# Swapping side chains on a minibinder for a TetR-type protein

The target is an HTH tetR-type domain-containing protein, from a family known for helix-turn-helix DNA-binding regulators. The sequence used here may be just one domain of it.

Target sequence: MDPIDKQEAILDAGYHLFGMKGFYETKMSEIAEEAGIAKGTIYLYFKNKEALFTAVTRRDCERFLQSARAILKDSSMNMQDKLIVFARNHLTYYYERRQHTKLFFMTPNNDPELIEYMKRFLQEYMYIVQEMLAEGGLPEPELYAVSYIGILDRHKMDIMVKPNFGAEELENRVKFASNLFINGCGKELASSYFI

The binder is a 92-residue miniprotein that starts as: MKEEKFEEVYKENESIRLNLPELDIDIIVVLAGDKLYIELKEGDEVNYFATKFKNRENAKKNFELLEVLFKYSSIEGVFLVKGMLKAAKEKE

Predicted complex (target, then binder):
């Protein structure tokens, strides 16, 4: 098996088992078995369970960022469609991964490269929303982007902390947040159009 | 650490704040030297603590991450501060 294929198999197994059993209940040997590699071989790729969990998290963040970039670049959607699809993509991501995200941030980690990556990831996320709004012709797209992210962050907070948050409530929150924001933008676009 | 020490550091140094009244959470993070000094209020509980980093540049990188989290991903910022508190208590 090619080293790149082994690395991806380990990451896939880690993602699956961490999500199914939790960080503390998952053993490196179980991940190696599911990945189809020897227990000793897994340590050639990941120093320990914490390093593997960090790598799974980093890969997931990059995939999420790539999905957001794809929404931005989809010329078949206008700004309003992009904002709705973005909100759904964003809140669904955190809904599906809320335990993984909580565990990651609550686990002590002082790796300077990971800290710098997380900062850049969050800044790029903000920039994507700003670009969507700028393409829609809104004046001061940075202020609108901060406002939209603030609305989405408030709903993400409930997703992350409220017990019994389910898929029906998730869809209700996506519709509420995106419609509230889009309707707020409509007056500004109408005013700009008729000046 | 004591409230008086936190207040002295807070007055003289760069800081950021997160207030989440819906969760009864209020956090102040102060960058001073190679440390972050933190006031974490959650409900009736108040914790004053500090996290020391390898050097000022590492402390600053963590301060800037918290600044971005407080602005765009507030609950993750709360989790990170709580993780820092847990680590600080385990060293005592």
């Amino acid at each position: 098996m090619d080293p790149i294929d082994k690395q991806e198999a380990i990451l896939d197994a880690g993602y699956h088992l961490f999500g199914m059993k939790g960080f503390y209940e998952t053993k490196m040997s179980e991940i190696a078995e599911e990945a189809g590699i020897a227990k000793g071989t897994i340590y050639l790729y990941f120093k320990n369970k914490e390093a593997l969990f960090t790598a799974v998290t980093r890969r997931d963040c990059e995939r999420f960022l790539q999905s957001a970039r794809a929404i931005l670049k989809d010329s078949s959607m206008n700004m309003q469609d992009k904002l709705i699809v973005f909100a759904r993509n964003h809140l669904t991501y955190y809904y599906e991964r809320r335990q993984h995200t909580k565990l990651f941030f609550m686990t002590p980690n002082n790796d300077p490269e990971l800290i710098e990556y997380m900062k850049r990831f969050l800044q790029e996320y903000m920039y994507i929303v700003q670009e969507m709004l700028a393409e829609g012709g809104l004046p001061e797209p940075e202020l609108y982007a901060v406002s939209y992210i603030g609305i989405l962050d408030r709903h993400k907070m409930d997703i992350m902390v409220k017990p019994n948050f389910g898929a029906e409530e998730l869809e209700n929150r996506v519709k509420f947040a995106s419609n509230l924001f889009i309707n707020g933008c409509g007056k500004e676009l109408a005013s700009s159009y008729f000046i | 650490m004591k409230e008086e020490k936190f207040e002295e550091v807070y007055k003289e140094n760069e800081s950021i704040r997160l207030n989440l009244p819906e969760l009864d959470i209020d956090i102040i993070v102060v960058l001073a030297g190679d440390k972050l000094y933190i006031e974490l209020k959650e409900g009736d509980e108040v914790n004053y603590f500090a996290t020391k980093f390898k050097n000022r540049e590492n402390a600053k990188k963590n301060f800037e991450l918290l600044e971005v989290l407080f602005k765009y991903s507030s609950i993750e910022g709360v989790f990170l501060v709580k993780g820092m508190l847990k680590a600080a208590k385990e060293k005592e």

The target's site is mostly helical. It mixes hydrophobic residues such as F105, M106, L122, M157 and M160 with charged ones such as K119, D153, R154 and K156. The binder faces it mainly with its second and third helices.

All structures and binding effects here are computed, and none has been tested experimentally. Each variant swaps binder residues in the parent sequence, the best design so far, and is compared with it.

## S73->A

Binder S73, in the loop between helices 2 and 3, hydrogen bonds to target K156. With alanine there, computed binding goes down. A73 only grazes target M157, and binder Y72 loses contact with target I149. The missing hydroxyl probably helped anchor this turn.

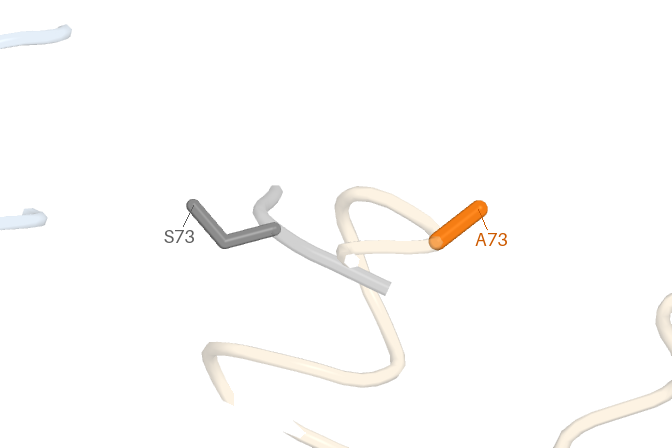
S73->A with the old binder laid onto the new pose, the old side chain gray and the new orange; target residues, blue in other close-ups, are too distant to draw. In every panel, a dashed line is a polar contact in that particular model; the text counts only contacts that most of the models share.

## E22->W

The binder's loop residue E22 rests against target R154 and forms a salt bridge with it. The tryptophan variant is predicted to bind worse. W22 touches target R154 and M157, while binder I75 leaves M157. The ring's packing apparently does not repay the contacts given up.

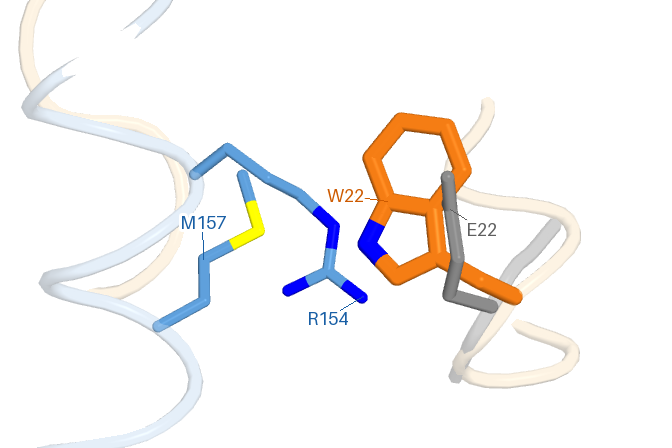
E22->W beside target R154 and M157.

## S73->P

Proline now replaces the binder serine that hydrogen bonds to target K156. The calculation strongly disfavors it and finds no reliable bound arrangement. Proline both removes the hydroxyl and restricts the backbone, which may explain a heavier penalty than alanine's.

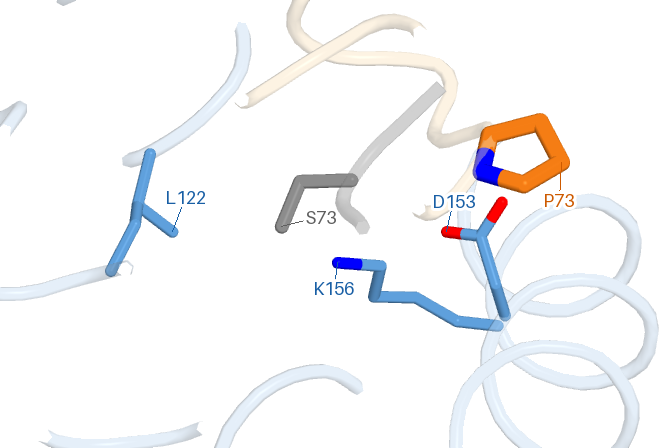
S73->P laid onto the parent's pose, with target L122, D153 and K156.

## S74->Y and F79->W

In binder helix 3, S74 hydrogen bonds to target D153 through both backbone and side chain, while F79 lies against target K102, M106 and M160. This double swap underperforms badly in silico.

Y74 leans on target D153 and M157 without the hydrogen bonds, and W79 adds target T101. Binder E22 and Y72 also lose some packing. The broken hydrogen bonds are a plausible cause, but neither swap is tested alone.

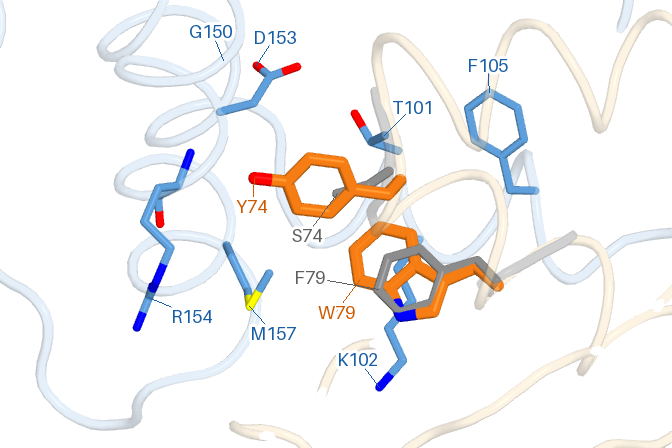
S74->Y and F79->W among target residues including T101, K102, D153 and M157.

## F79->Y

This swap adds a hydroxyl to the binder ring that meets target K102, M106 and M160. The variant is predicted to bind better and becomes the parent sequence. Y79 keeps those partners and gains target F105, though binder I75 loses target M157. Tyrosine may suit a patch where greasy side chains border a lysine.

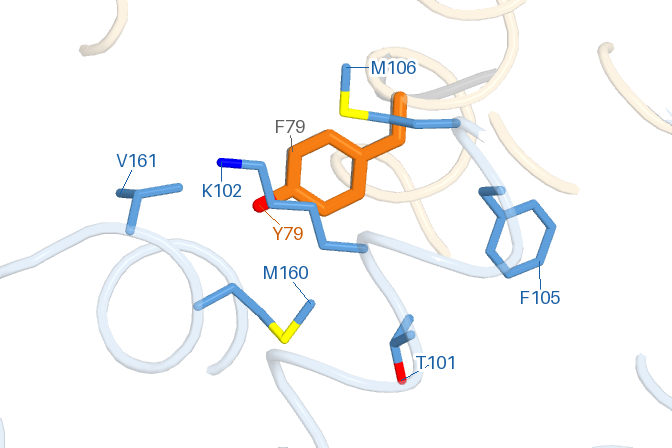
F79->Y with target K102, F105, M106 and M160 among its neighbors.

## A87->V

Farther along binder helix 3, A87 just brushes P108 in a target loop. Valine leaves computed binding essentially unchanged and is not kept. It too only brushes P108, so this position seems peripheral. A new contact between binder F53 and target N110 brings no evident benefit.

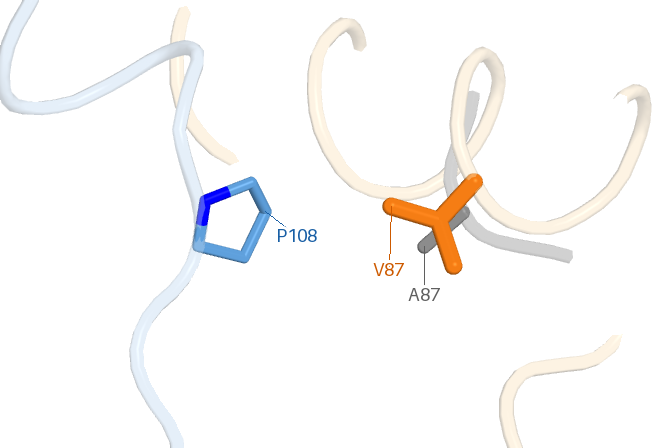
A87->V near target P108.

## L80->M

L80, also in binder helix 3, makes glancing contact with target F105. Methionine is favored by the calculation and joins the parent sequence.

Its own contact stays marginal and does not explain the gain. Elsewhere, binder K82 meets target M106 and binder E22 meets target M157, while binder E64 nears the like-charged target E116. A small resettling of the interface may be responsible.

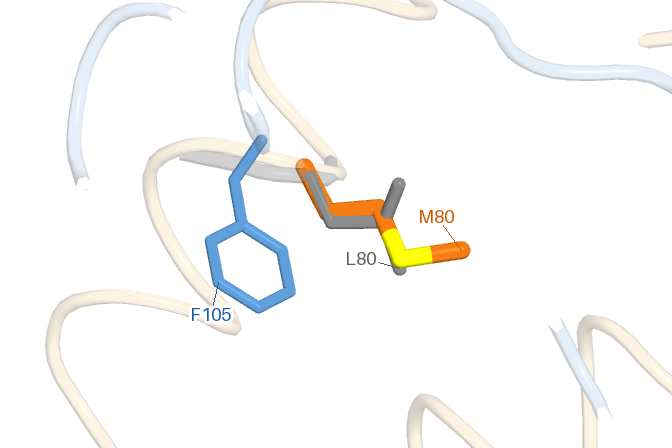
L80->M near target F105.

## K61->F and G83->L

K61 in binder helix 2 skims target P112, I115 and E116, and G83 in helix 3 skims target M106 and P108. With both swapped, computed binding drops sharply, and the model cannot place the binder with confidence. Leucine may crowd the space glycine leaves open, although either swap could be at fault.

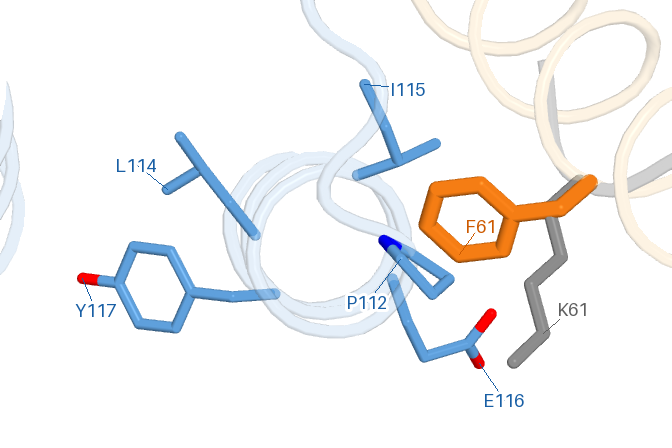
K61->F laid onto the parent's pose, near target residues including P112, I115 and E116.

## G83->A

Here binder G83, lightly touching target M106 and P108, gains only a methyl group. The variant is predicted to bind more weakly. A83 presses on target M106, while binder E22 loses target M157. Even a methyl may prop the helix away from its preferred seat, so an added contact need not be a gain.

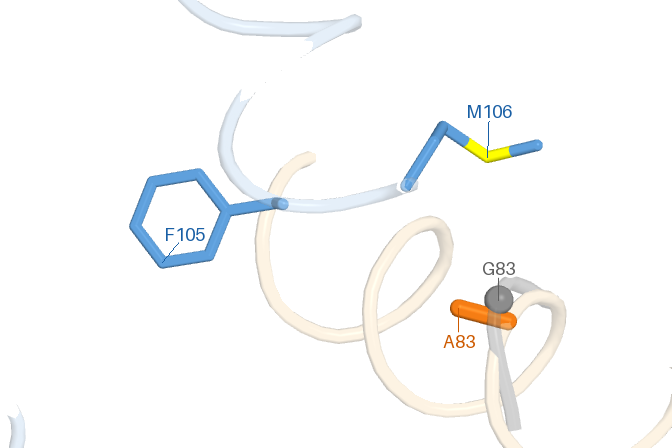
G83->A beside target F105 and M106.

## E22->N and L23->R

Both binder loop residues touch target M157, and E22 also packs and pairs its charge with target R154. The variant performs about the same in silico, so the parent sequence stays.

N22 scarcely reaches R154, R23 lies along target M157 and V161, and binder Y79 loses target M160. Either the salt bridge is dispensable or the arginine compensates. Losing that bridge may therefore not be the whole story behind E22->W.

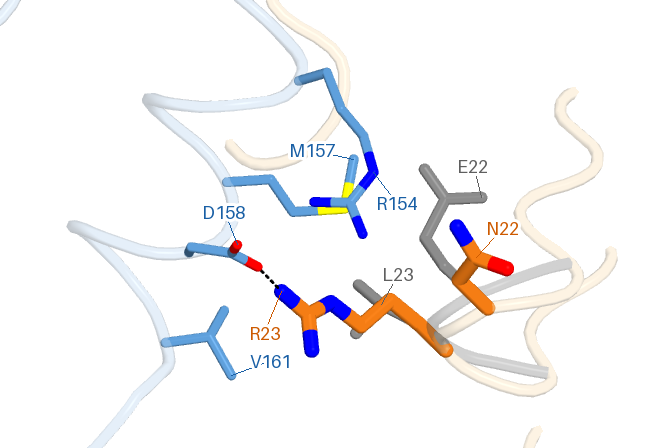
E22->N and L23->R with target R154, M157, D158 and V161.

## E76->F

E76 in binder helix 3 sits against target T101 and F105 and forms a salt bridge with target K156. Phenylalanine is disfavored by the calculation.

The ring contacts target Y94, T101, F105, K156 and M160, but cannot pair with the lysine's charge. Binder I75 regains target M157, while binder E22 and Y79 lose packing on target R154 and F105, respectively. Charge pairing seems worth more here than broad hydrophobic contact.

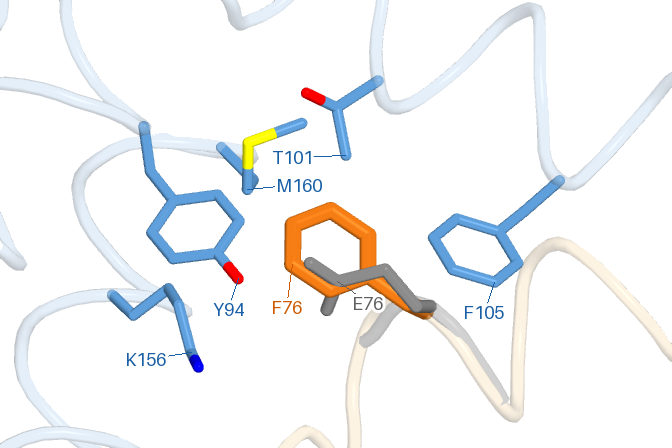
E76->F among target Y94, T101, F105, K156 and M160.

## G83->W

Tryptophan replaces the binder glycine that grazes target M106 and P108. This variant is predicted to bind far worse, and no dependable pose emerges. Together with the alanine and leucine variants, it suggests there is little room for a side chain here.

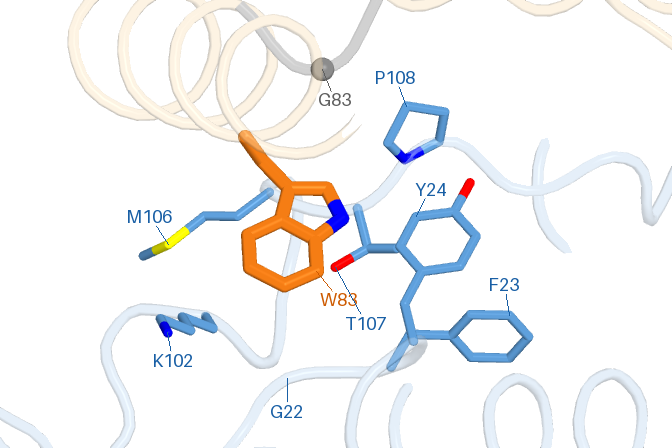
G83->W with target residues including F23, Y24, M106 and P108.

## V68->L and M84->W

V68 in binder helix 2 contacts target K119 and L122, whereas M84 in helix 3 has no consistent partner. Computed binding goes up, and both swaps enter the parent sequence.

L68 retains only K119, W84 reaches target P108, and binder E22 loses target M157. Binder E64 also no longer sits close to target E116. Aromatic rings often pack well on proline, and reduced repulsion could help, but the gain cannot be assigned to either swap alone.

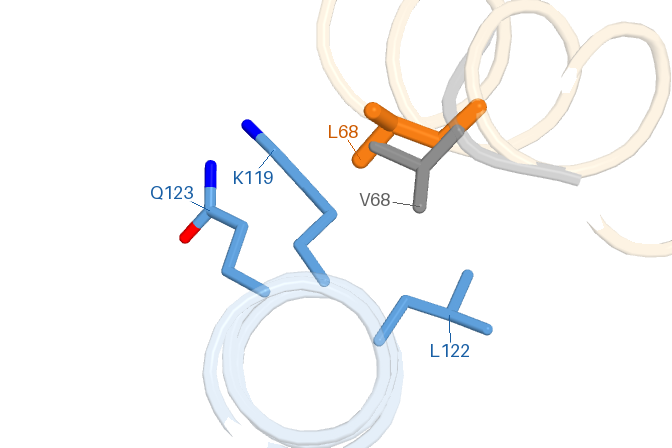
V68->L beside target K119, L122 and Q123.

## Y72->L

At the end of binder helix 2, Y72 nestles against target M126 and I149. Leucine underperforms by a wide margin in silico.

L72 hardly reaches those residues or target D153. Binder S73 and S74 also lose their hydrogen bonds to target K156 and D153, although binder E22 regains target M157. The tyrosine probably positions the neighboring turn as well as filling space.

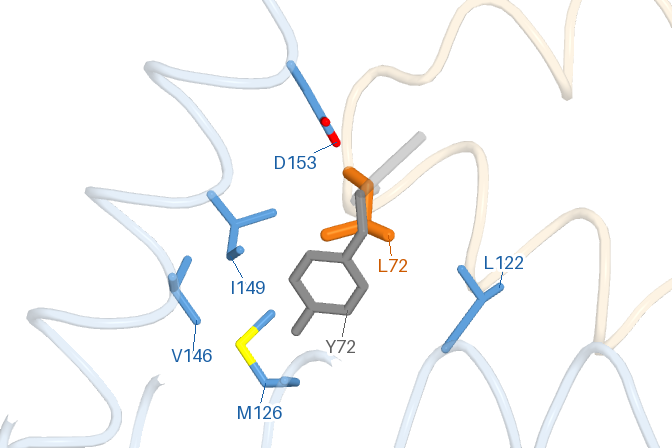
Y72->L with target L122, M126, V146, I149 and D153.

## S74->G and W84->F

These swaps shrink binder S74, which hydrogen bonds to target D153, and binder W84, which rests on target P108. The pair is predicted to bind much more weakly. G74 keeps only the backbone hydrogen bond, and F84 makes no lasting contact. Both losses may matter, and their effects cannot be separated.

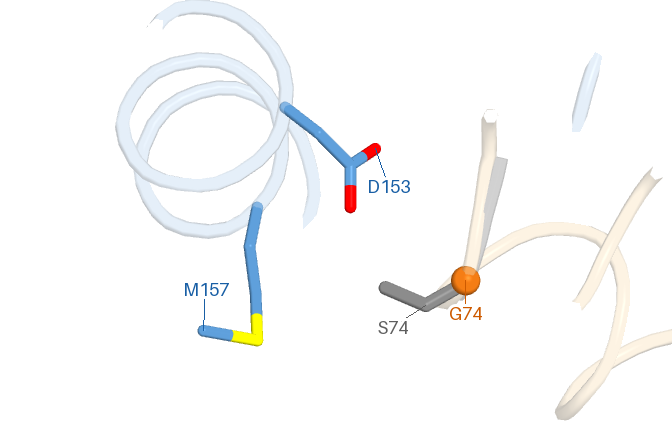
S74->G near target D153 and M157.

## Y79->L

Binder Y79 spans target K102, F105, M106 and M160. With leucine, computed binding goes down. L79 holds the other partners but misses M160, suggesting that bridging this patch takes the reach of an aromatic ring.

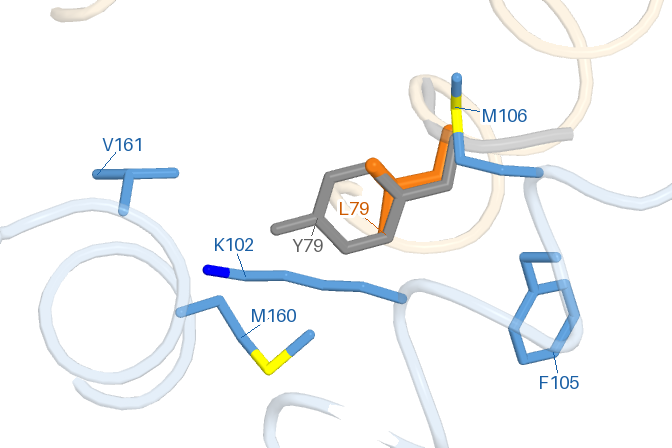
Y79->L with target K102, F105, M106, M160 and V161.

## The resulting design

The best design carries V68->L, F79->Y, L80->M and M84->W. It is predicted to bind far better than the starting design, and its interface is modeled with confidence.

Final sequence: MKEEKFEEVYKENESIRLNLPELDIDIIVVLAGDKLYIELKEGDEVNYFATKFKNRENAKKNFELLELLFKYSSIEGVYMVKGWLKAAKEKE

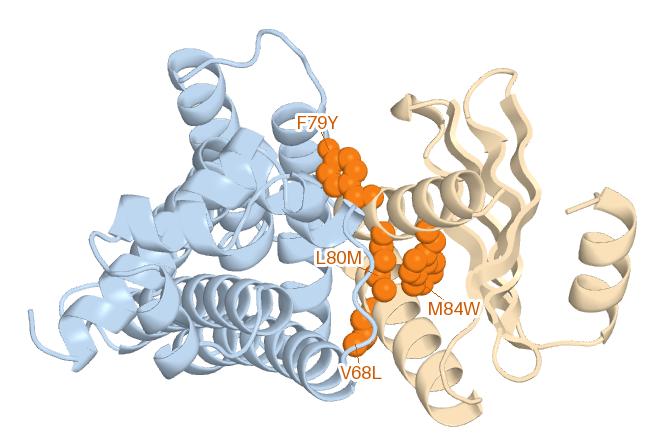
The final complex, with the target pale blue, the binder pale orange and the changed side chains as orange spheres.

## What this target wants from a binder

The predictions favor a polar anchor flanked by aromatic rings. Binder S73 and S74 hydrogen bond to target K156 and D153, and binder E76 offers K156 a negative charge. On one side, binder Y72 covers target M126 and I149. On the other, binder Y79 spans target K102, F105, M106 and M160. Tyrosine is favored over leucine at both positions, and over phenylalanine at 79.

Hydrophobic binder residues such as L20, L65, L69 and I75 surround this center, though none is varied here. The calculation also favors binder M80, for unclear reasons, and L68 together with W84, whose ring reaches target P108. The binder tolerates valine at 87 and the paired polar swaps at 22 and 23.

The predictions argue against replacing binder G83, putting proline at 73 or tryptophan at 22, and trading the anchor's hydrogen bonds or salt bridge for hydrophobic bulk.